# Design review: a minibinder against bacterial enoyl-CoA hydratase

A lone tryptophan, set in a helix near a run of mostly small or nonpolar residues, was the most distinctive residue of this site on a bacterial enoyl-CoA hydratase. The binder was a helical miniprotein of 91 residues.

Target sequence: MTIPTYSTLHIEHDQGVATVSINNPPVNVLDVALMSDIRAFLTQVRDDPQTRVIVFQSADPEFFIAHVDMTLIDEPNAFDQFAKDLPNGLNPFQALGEMIQAQPQVTIVKLEGLARGGGAEFVAAVDMAFAAIGRAGLAQCEALMGIIPGGGGTQYLSQRMTRGRALEVILGVELIDALLAERYGWVNRALPANELDAFVHRIATNIAALPEGVIAAAKKAIPPADLSEDFLREHKAWAGLFAHPAAEKLIRGGLQAGAQTKVGEQDLEQLLRDLSAS

Starting binder sequence: DDLEEIFDSLDDDDDIDDFLDDLLDDKDEKRVNRFVRVLMYKIFYEGDEDEKIKKKALRTLKKLKKKLKKYPKLSKKFQTNIDNILYPGEN

The two are predicted to dock like this:
Amino acid sequence: MTIPTYSTLHIEHDQGVATVSINNPPVNVLDVALMSDIRAFLTQVRDDPQTRVIVFQSADPEFFIAHVDMTLIDEPNAFDQFAKDLPNGLNPFQALGEMIQAQPQVTIVKLEGLARGGGAEFVAAVDMAFAAIGRAGLAQCEALMGIIPGGGGTQYLSQRMTRGRALEVILGVELIDALLAERYGWVNRALPANELDAFVHRIATNIAALPEGVIAAAKKAIPPADLSEDFLREHKAWAGLFAHPAAEKLIRGGLQAGAQTKVGEQDLEQLLRDLSAS
Amino acid sequence: DDLEEIFDSLDDDDDIDDFLDDLLDDKDEKRVNRFVRVLMYKIFYEGDEDEKIKKKALRTLKKLKKKLKKYPKLSKKFQTNIDNILYPGEN
Repeated sequence: MTIPTYSTLHIEHDQGVATVSINNPPVNVLDVALMSDIRAFLTQVRDDPQTRVIVFQSADPEFFIAHVDMTLIDEPNAFDQFAKDLPNGLNPFQALGEMIQAQPQVTIVKLEGLARGGGAEFVAAVDMAFAAIGRAGLAQCEALMGIIPGGGGTQYLSQRMTRGRALEVILGVELIDALLAERYGWVNRALPANELDAFVHRIATNIAALPEGVIAAAKKAIPPADLSEDFLREHKAWAGLFAHPAAEKLIRGGLQAGAQTKVGEQDLEQLLRDLSAS
Repeated sequence: DDLEEIFDSLDDDDDIDDFLDDLLDDKDEKRVNRFVRVLMYKIFYEGDEDEKIKKKALRTLKKLKKKLKKYPKLSKKFQTNIDNILYPGEN
């Protein structure tokens, strides 16, 4: 099976592992192009028996996936094509998470930079994630824009950590470092940055070398939670807030203040809090 | 032009039809988008606590969908989003 060339992904195959490097400058926002490439790759590899593990990483040293493209506010149907393949009225971002969780391959995120909002939801949707101490950061920044996580984040966090910690993440809105993310259960392990490559390579190749049938049996015995009704409730709450005039003002103000630029995304939380102070 | 205030002032089907015809005749995609967002706000936010507002907003959105058939470019841009609001859980 030949692997297509993608505009936002660079893919290398070795020893049953597909290593996917995200490259969507400047900060790897989850826009239509990146979403389309991720979905196309997952579709292409789904039935490839030679690919047993997928490792997602970033070509950018600072950003994994910054968040969903905030310019979506002006393009109401841009992502609708991505929900057509799943029943139950999932929105496109929830549908991406369901597609990731349904992969027959083991999915791993090697987190070496910042992931917020929909990017942090991507991290939670994979089977396992490992984060570089001193480099990785996670946040659900949506509350500062007058909304809540809409791509599964309210449910993924509730599944991985205590309710109080999930509310702290979603409402307290701070960039959480690798050690705290591990403590809260958002990622599997925080590792020294200089040890992360070797660790992820070892665990990925060890998983890829397992006997036939073992991966499928383990994933069937430890299935993802059925979050169908929970996702509907999340979407309804998100949609009402997203449609509120306050959300549009904050989203547009964030873009004007530097969101989706390398500089603005260094401390997006402060950038967004400053909008409310004015 | 405050589209939320305009929506609140629409009392009956004739008022709704007249406004929607005016909205669509200009073919202003940004203005249509803002009005769809007003309807979403009325359905999902205010409508959670007020069934009369929700029913009015849903009825207005159904009328908008029907009238959009005469405007192919606007229909292409908004039809899927409107269907997802009106018929959640359908592909």

All structures and effects on binding were computed, not measured. Each trial made one or more replacements in the best design so far, called the reference, and was judged against it.

## Binder helices 5 and 3 at the target's Gly89 loop and His244

Trial 1 put phenylalanine in place of Asn84, in helix 5 of the starting binder, which could not be placed on the target with confidence. Taken alone, this replacement was predicted to tighten binding, and the variant became the reference. Phe84 lay against the target's loop residues Gly89, Leu90 and Asn91 and its helical His235. A large nonpolar ring probably bridged loop and helix as a small amide could not.

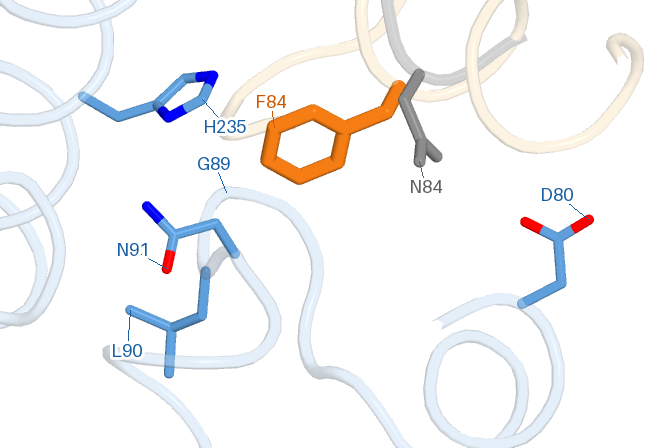
Phenylalanine (orange) in place of binder Asn84 (gray), with target Asp80, Gly89, Leu90, Asn91 and His235 in blue. Each close-up shows one of several predicted models, with close polar atoms joined by dashes; the discussion ignores those that don't recur across predictions.

Trial 2 put histidine in place of Tyr45, a binder helix 3 residue that rested on target Gly240 and His244. The modelled binding was far looser than the reference's, and tyrosine stayed. The variant had no reliable placement. Glycine leaves the target's backbone exposed to a flat ring, and histidine may have been too small or too polar to cover it.

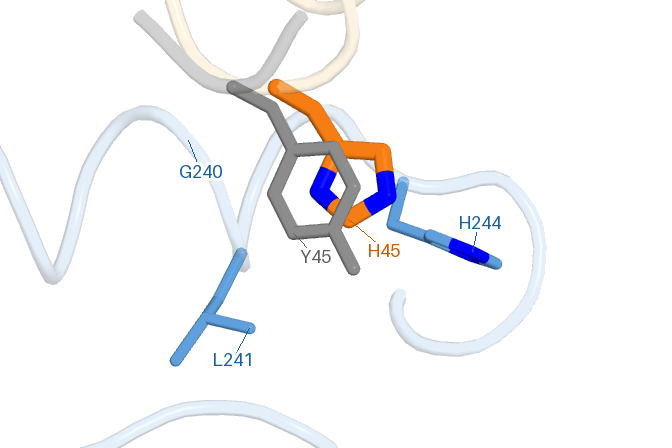
Histidine in place of binder Tyr45, with target Gly240, Leu241 and His244.

Trial 3 put methionine in place of Glu90, in binder helix 5, where the glutamate only grazed target Asn88. The variant showed essentially unchanged predicted binding and was not carried forward. Met90 merely brushed target Gly89, suggesting a position too peripheral for the loss of charge to matter.

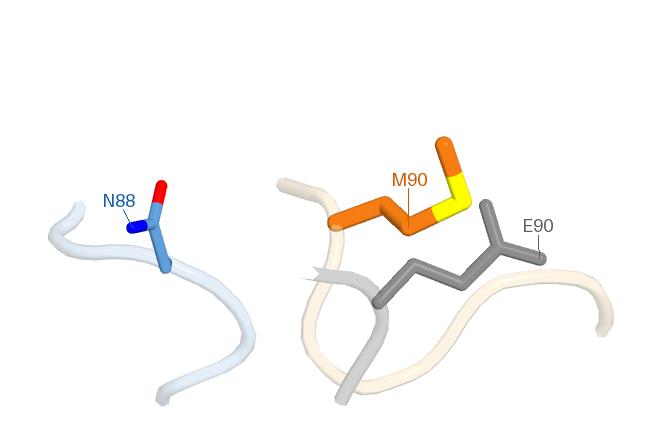
Methionine in place of binder Glu90, with target Asn88.

Trial 4 put lysine in place of the binder's Tyr45, the ring lying over target Gly240 and His244. The binder carrying it fell far short of the reference in predicted binding and was dropped. No dependable complex emerged. Since neither a flexible cation nor a smaller ring could substitute, the patch seemed to need tyrosine's broad aromatic face.

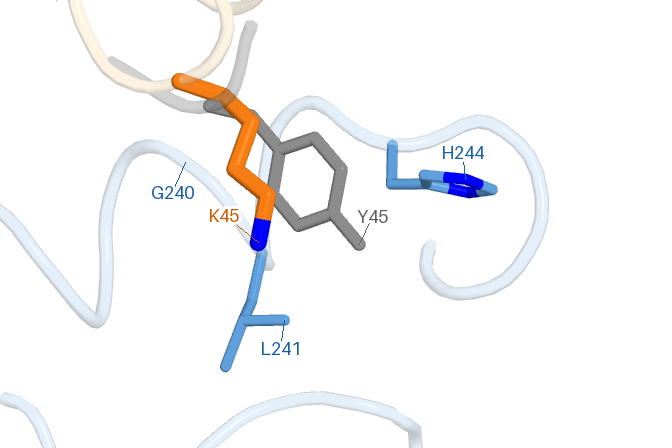
Lysine in place of binder Tyr45, with target Gly240, Leu241 and His244.

## The target's Ala239 helix and the neighboring loop

Trial 5 put glutamine in place of Met40, which sat in binder helix 3 against target Ala239 and Ala243. On its own, the replacement was expected to give tighter binding than the reference, and it was kept. Gln40 preserved both contacts and added a hydrogen bond to the backbone of target Ala239. Small alanine side chains probably left that backbone within the amide's reach.

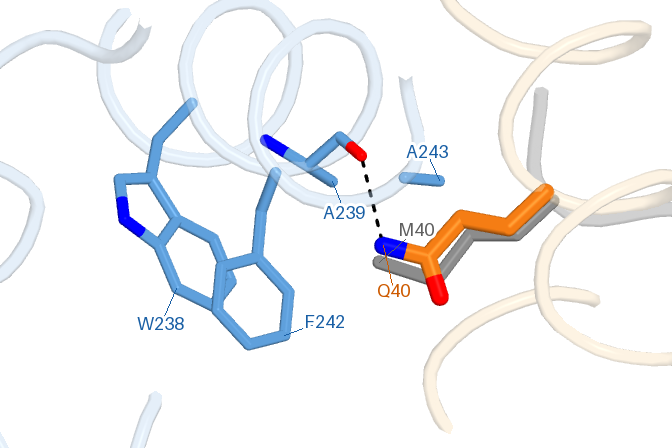
Glutamine in place of binder Met40, with target Trp238, Ala239, Phe242 and Ala243.

Trial 6 put valine in place of the binder's Phe84, which in this reference leaned on target Leu86. Computed binding came out much looser, so phenylalanine remained. The variant lacked a convincing position on the target. Nonpolar character alone was apparently insufficient, as valine, like the original asparagine, lacked the ring's reach.

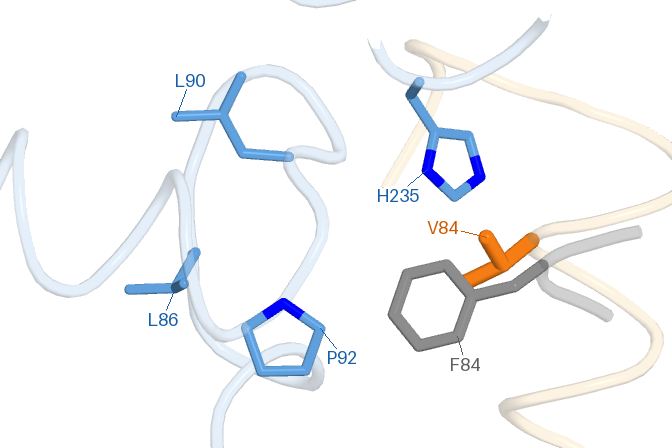
Valine in place of binder Phe84, with target Leu86, Leu90, Pro92 and His235.

Trial 7 put arginine in place of Tyr41, a binder helix 3 residue in contact with target Ala243 and His244. The variant showed sharply reduced predicted binding and was set aside. Its placement was too uncertain to give contacts, but a mobile, charged side chain was plausibly a poor substitute for a rigid ring against alanine and histidine.

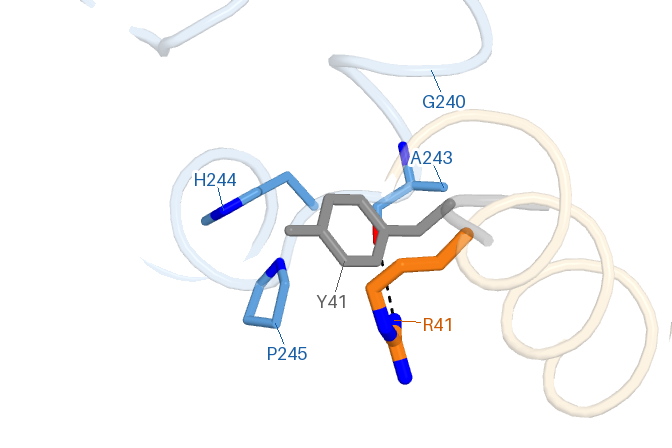
Arginine in place of binder Tyr41, with target Gly240, Ala243, His244 and Pro245.

## The target's Glu248 and the tip of binder helix 5

Trial 8 combined three binder replacements: lysine in place of Arg37, tyrosine in place of Phe84 and arginine in place of Glu90. Arg37, in helix 3, had touched target Ile73, hydrogen-bonded to the backbone of target Phe242 and formed a salt bridge with target Glu248. Phe84 had met target Leu86, while Glu90 had skimmed target Gly89. The binder carrying all three was predicted to underperform the reference by a wide margin, and none was kept. It had no trustworthy placement. Losing arginine's branched hydrogen-bonding group or burying a new hydroxyl could each have been costly, but the effects could not be separated.

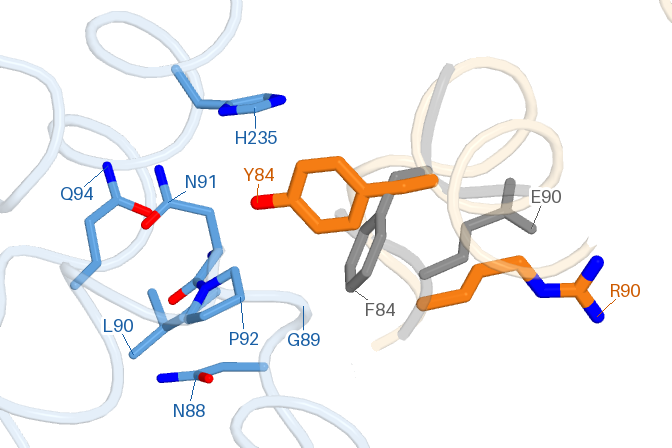
Tyrosine in place of binder Phe84 and arginine in place of binder Glu90, with target Asn88, Gly89, Leu90, Asn91 and His235.

Trial 9 put threonine in place of the binder's Arg37, which spanned target Ile73, Phe242 and Glu248. By itself, this was predicted to weaken binding greatly, and arginine was retained. Thr37 reached only target Ala243. Binder Asn33 also lost its hydrogen bond to the backbone of target Ile73, and binder Asn81 came away from target Pro76. Arginine's length and charge probably helped hold the binder against both stretches of the target.

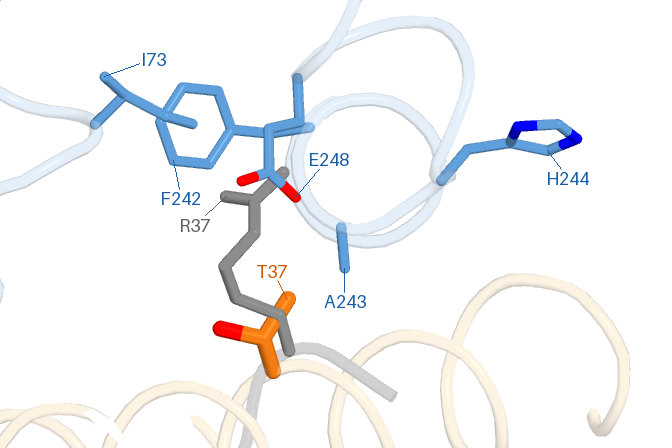
Threonine in place of binder Arg37, with target Ile73, Phe242, Ala243, His244 and Glu248.

Trial 10 put serine in place of the binder's Gly89, a helix 5 residue in faint contact with target Asn88, Gly89 and Leu232. The prediction was for a far looser binder, and glycine stayed. Ser89 kept only a light touch on target Leu232. Such marginal contacts did not explain so large a loss, though the binder's backbone may have needed glycine's flexibility.

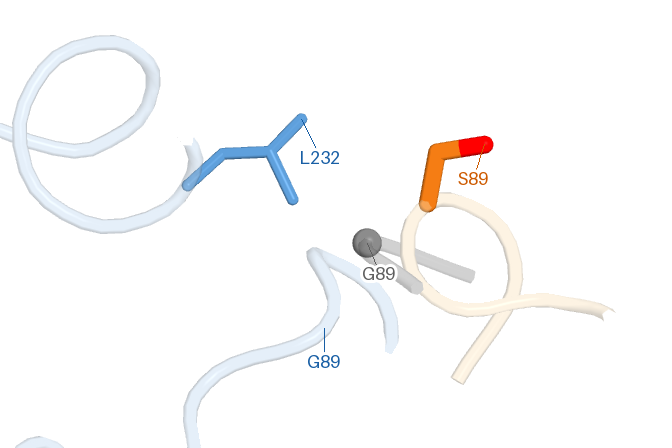
Serine in place of binder Gly89, with target Gly89 and Leu232.

## The target's alanine patch and Pro76 loop

Trial 11 put leucine in place of the binder's Gln40, which lay on target Ala239 and Ala243 and bonded to the former's backbone. With leucine, the binder fell well below the reference in modelled binding and was discarded. It could not be positioned reliably. Leucine's side chain cannot make the hydrogen bond, but neither could the earlier methionine, which had still docked, so its branched shape probably fitted poorly as well.

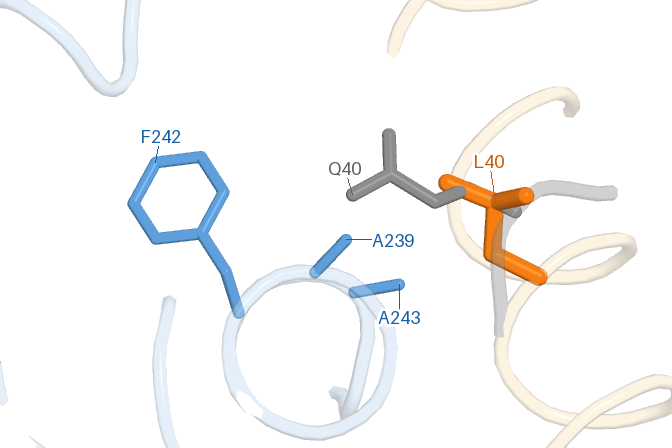
Leucine in place of binder Gln40, with target Ala239, Phe242 and Ala243.

Trial 12 put leucine in place of Asn33 in binder helix 3, with serine in place of Gln79 and isoleucine in place of Thr80 in helix 5. Asn33 had bonded to the backbone of target Ile73 and touched target Pro76. Gln79 had no lasting contact, and Thr80 had rested on target Asp80 and hydrogen-bonded to it. The variant showed improved predicted binding, and all three replacements entered the reference.

Leu33 lay against target Asp74 and Pro76, Ile80 met target Asp80 and Ala83, and Ser79 found no steady partner. Binder Arg37 moved its backbone hydrogen bond from target Phe242 to Ile73 and approached the like-charged target Arg252, while binder Lys77 gained contact with target Asn77. Added nonpolar packing may have outweighed the lost hydrogen bonds, although no single replacement could be credited.

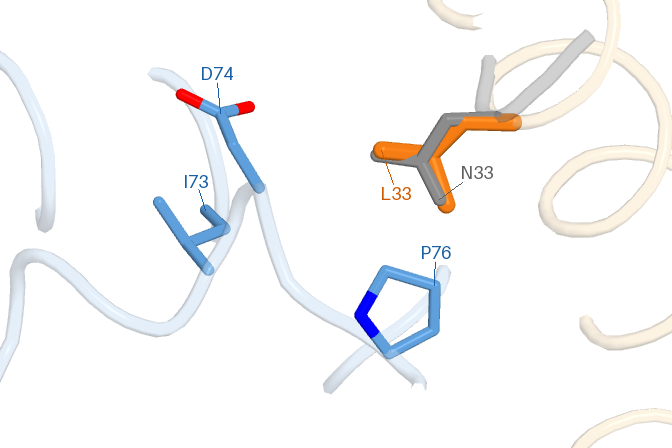
Leucine in place of binder Asn33, with target Ile73, Asp74 and Pro76.

Trial 13 put methionine in place of Phe78, a binder helix 5 residue that sat against target Pro76. Taken alone, this variant was expected to bind far less tightly than the reference, and it was not adopted. Met78 only grazed target Asn77, and binder Leu33 lost target Asp74 and Pro76. Binder Arg37 shifted from target Ile73 to Phe242 and Ala243, while binder Lys77 gained a backbone hydrogen bond to target Asn77. Aromatic rings pair well with proline, and this one probably kept the binder seated on the loop.

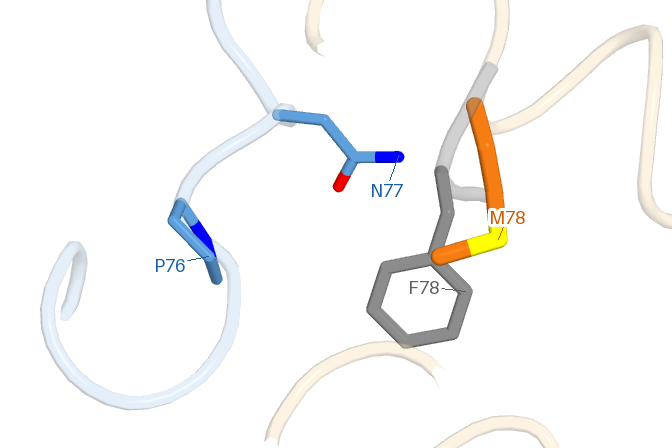
Methionine in place of binder Phe78, with target Pro76 and Asn77.

## The target's helical face from Leu232 to Ala243

Trial 14 put valine in place of Pro88, in binder helix 5, where the proline touched target Lys236. Computed binding was far tighter, and the variant became the reference. Val88 covered target Leu232 and His235 as well as Lys236. Binder Phe84 regained target Gly89 and Leu90, and binder Arg37 formed a salt bridge with target Asp74 while giving up its packing against Ile73. Binder Lys77 lost a salt bridge with target Glu75 and contact with target Asn77. Valine probably helped by widening the nonpolar contact, and perhaps by supplying the backbone NH that proline lacks.

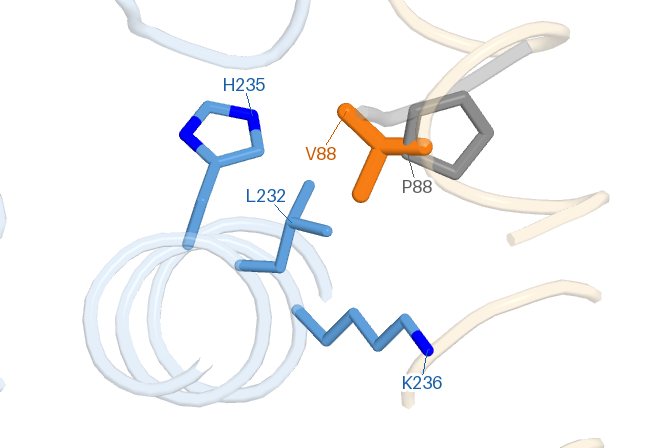
Valine in place of binder Pro88, with target Leu232, His235 and Lys236.

Trial 15 put glutamate in place of the binder's Gln40, which still bonded to the backbone of target Ala239 and rested on that residue and Ala243. The variant showed greatly reduced predicted binding, so glutamine remained. Glu40 scarcely reached either alanine. Binder Leu33 and Arg37 both lost target Asp74, Arg37 switched its backbone bond from target Ile73 to Phe242, and binder Lys77 gained one to target Asn77. Charged glutamate has glutamine's shape but cannot donate a hydrogen bond to a backbone carbonyl, which likely explained the loss.

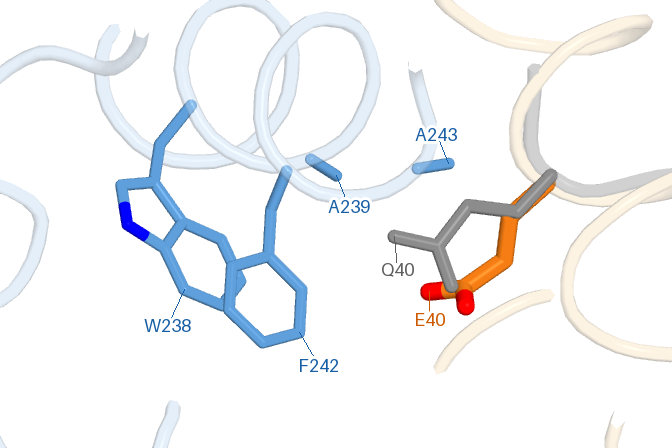
Glutamate in place of binder Gln40, with target Trp238, Ala239, Phe242 and Ala243.

## The interface as a whole

The best design came from trial 14 and differed from the start by Leu33, Gln40, Ser79, Ile80, Phe84 and Val88. It was predicted to bind far better than the starting binder, through a confidently modelled interface.

Final binder sequence: DDLEEIFDSLDDDDDIDDFLDDLLDDKDEKRVLRFVRVLQYKIFYEGDEDEKIKKKALRTLKKLKKKLKKYPKLSKKFSINIDFILYVGEN

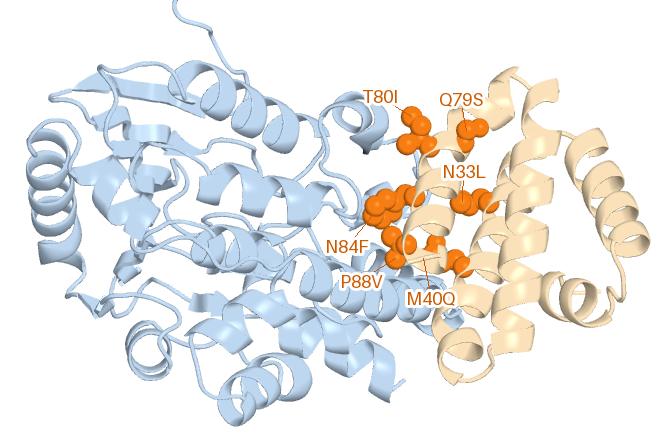
The whole final complex, with the target pale blue, the binder pale orange and the side chains that differ from the start as orange spheres.

On binder helix 3, the predictions favored a neutral hydrogen-bond donor, glutamine, at position 40 and broad tyrosine rings at 41 and 45 around target His244. They also favored arginine at 37, which reached target Asp74 and Glu248. Binder Arg34 paired with target Glu248 and binder Phe44 lay on target Lys236 and Ala239, but neither was varied.

On helix 5, they favored phenylalanine at 78 against target Pro76, phenylalanine at 84 between target Leu90 and His235, valine at 88 and glycine at 89. Leu33 and Ile80 were supported only as a group with Ser79, and binder position 90 accepted glutamate or methionine alike. The predictions argued against trading the tested rings for smaller or more flexible side chains, shortening binder Arg37 to threonine, putting serine at 89, or placing leucine or a negative charge at 40.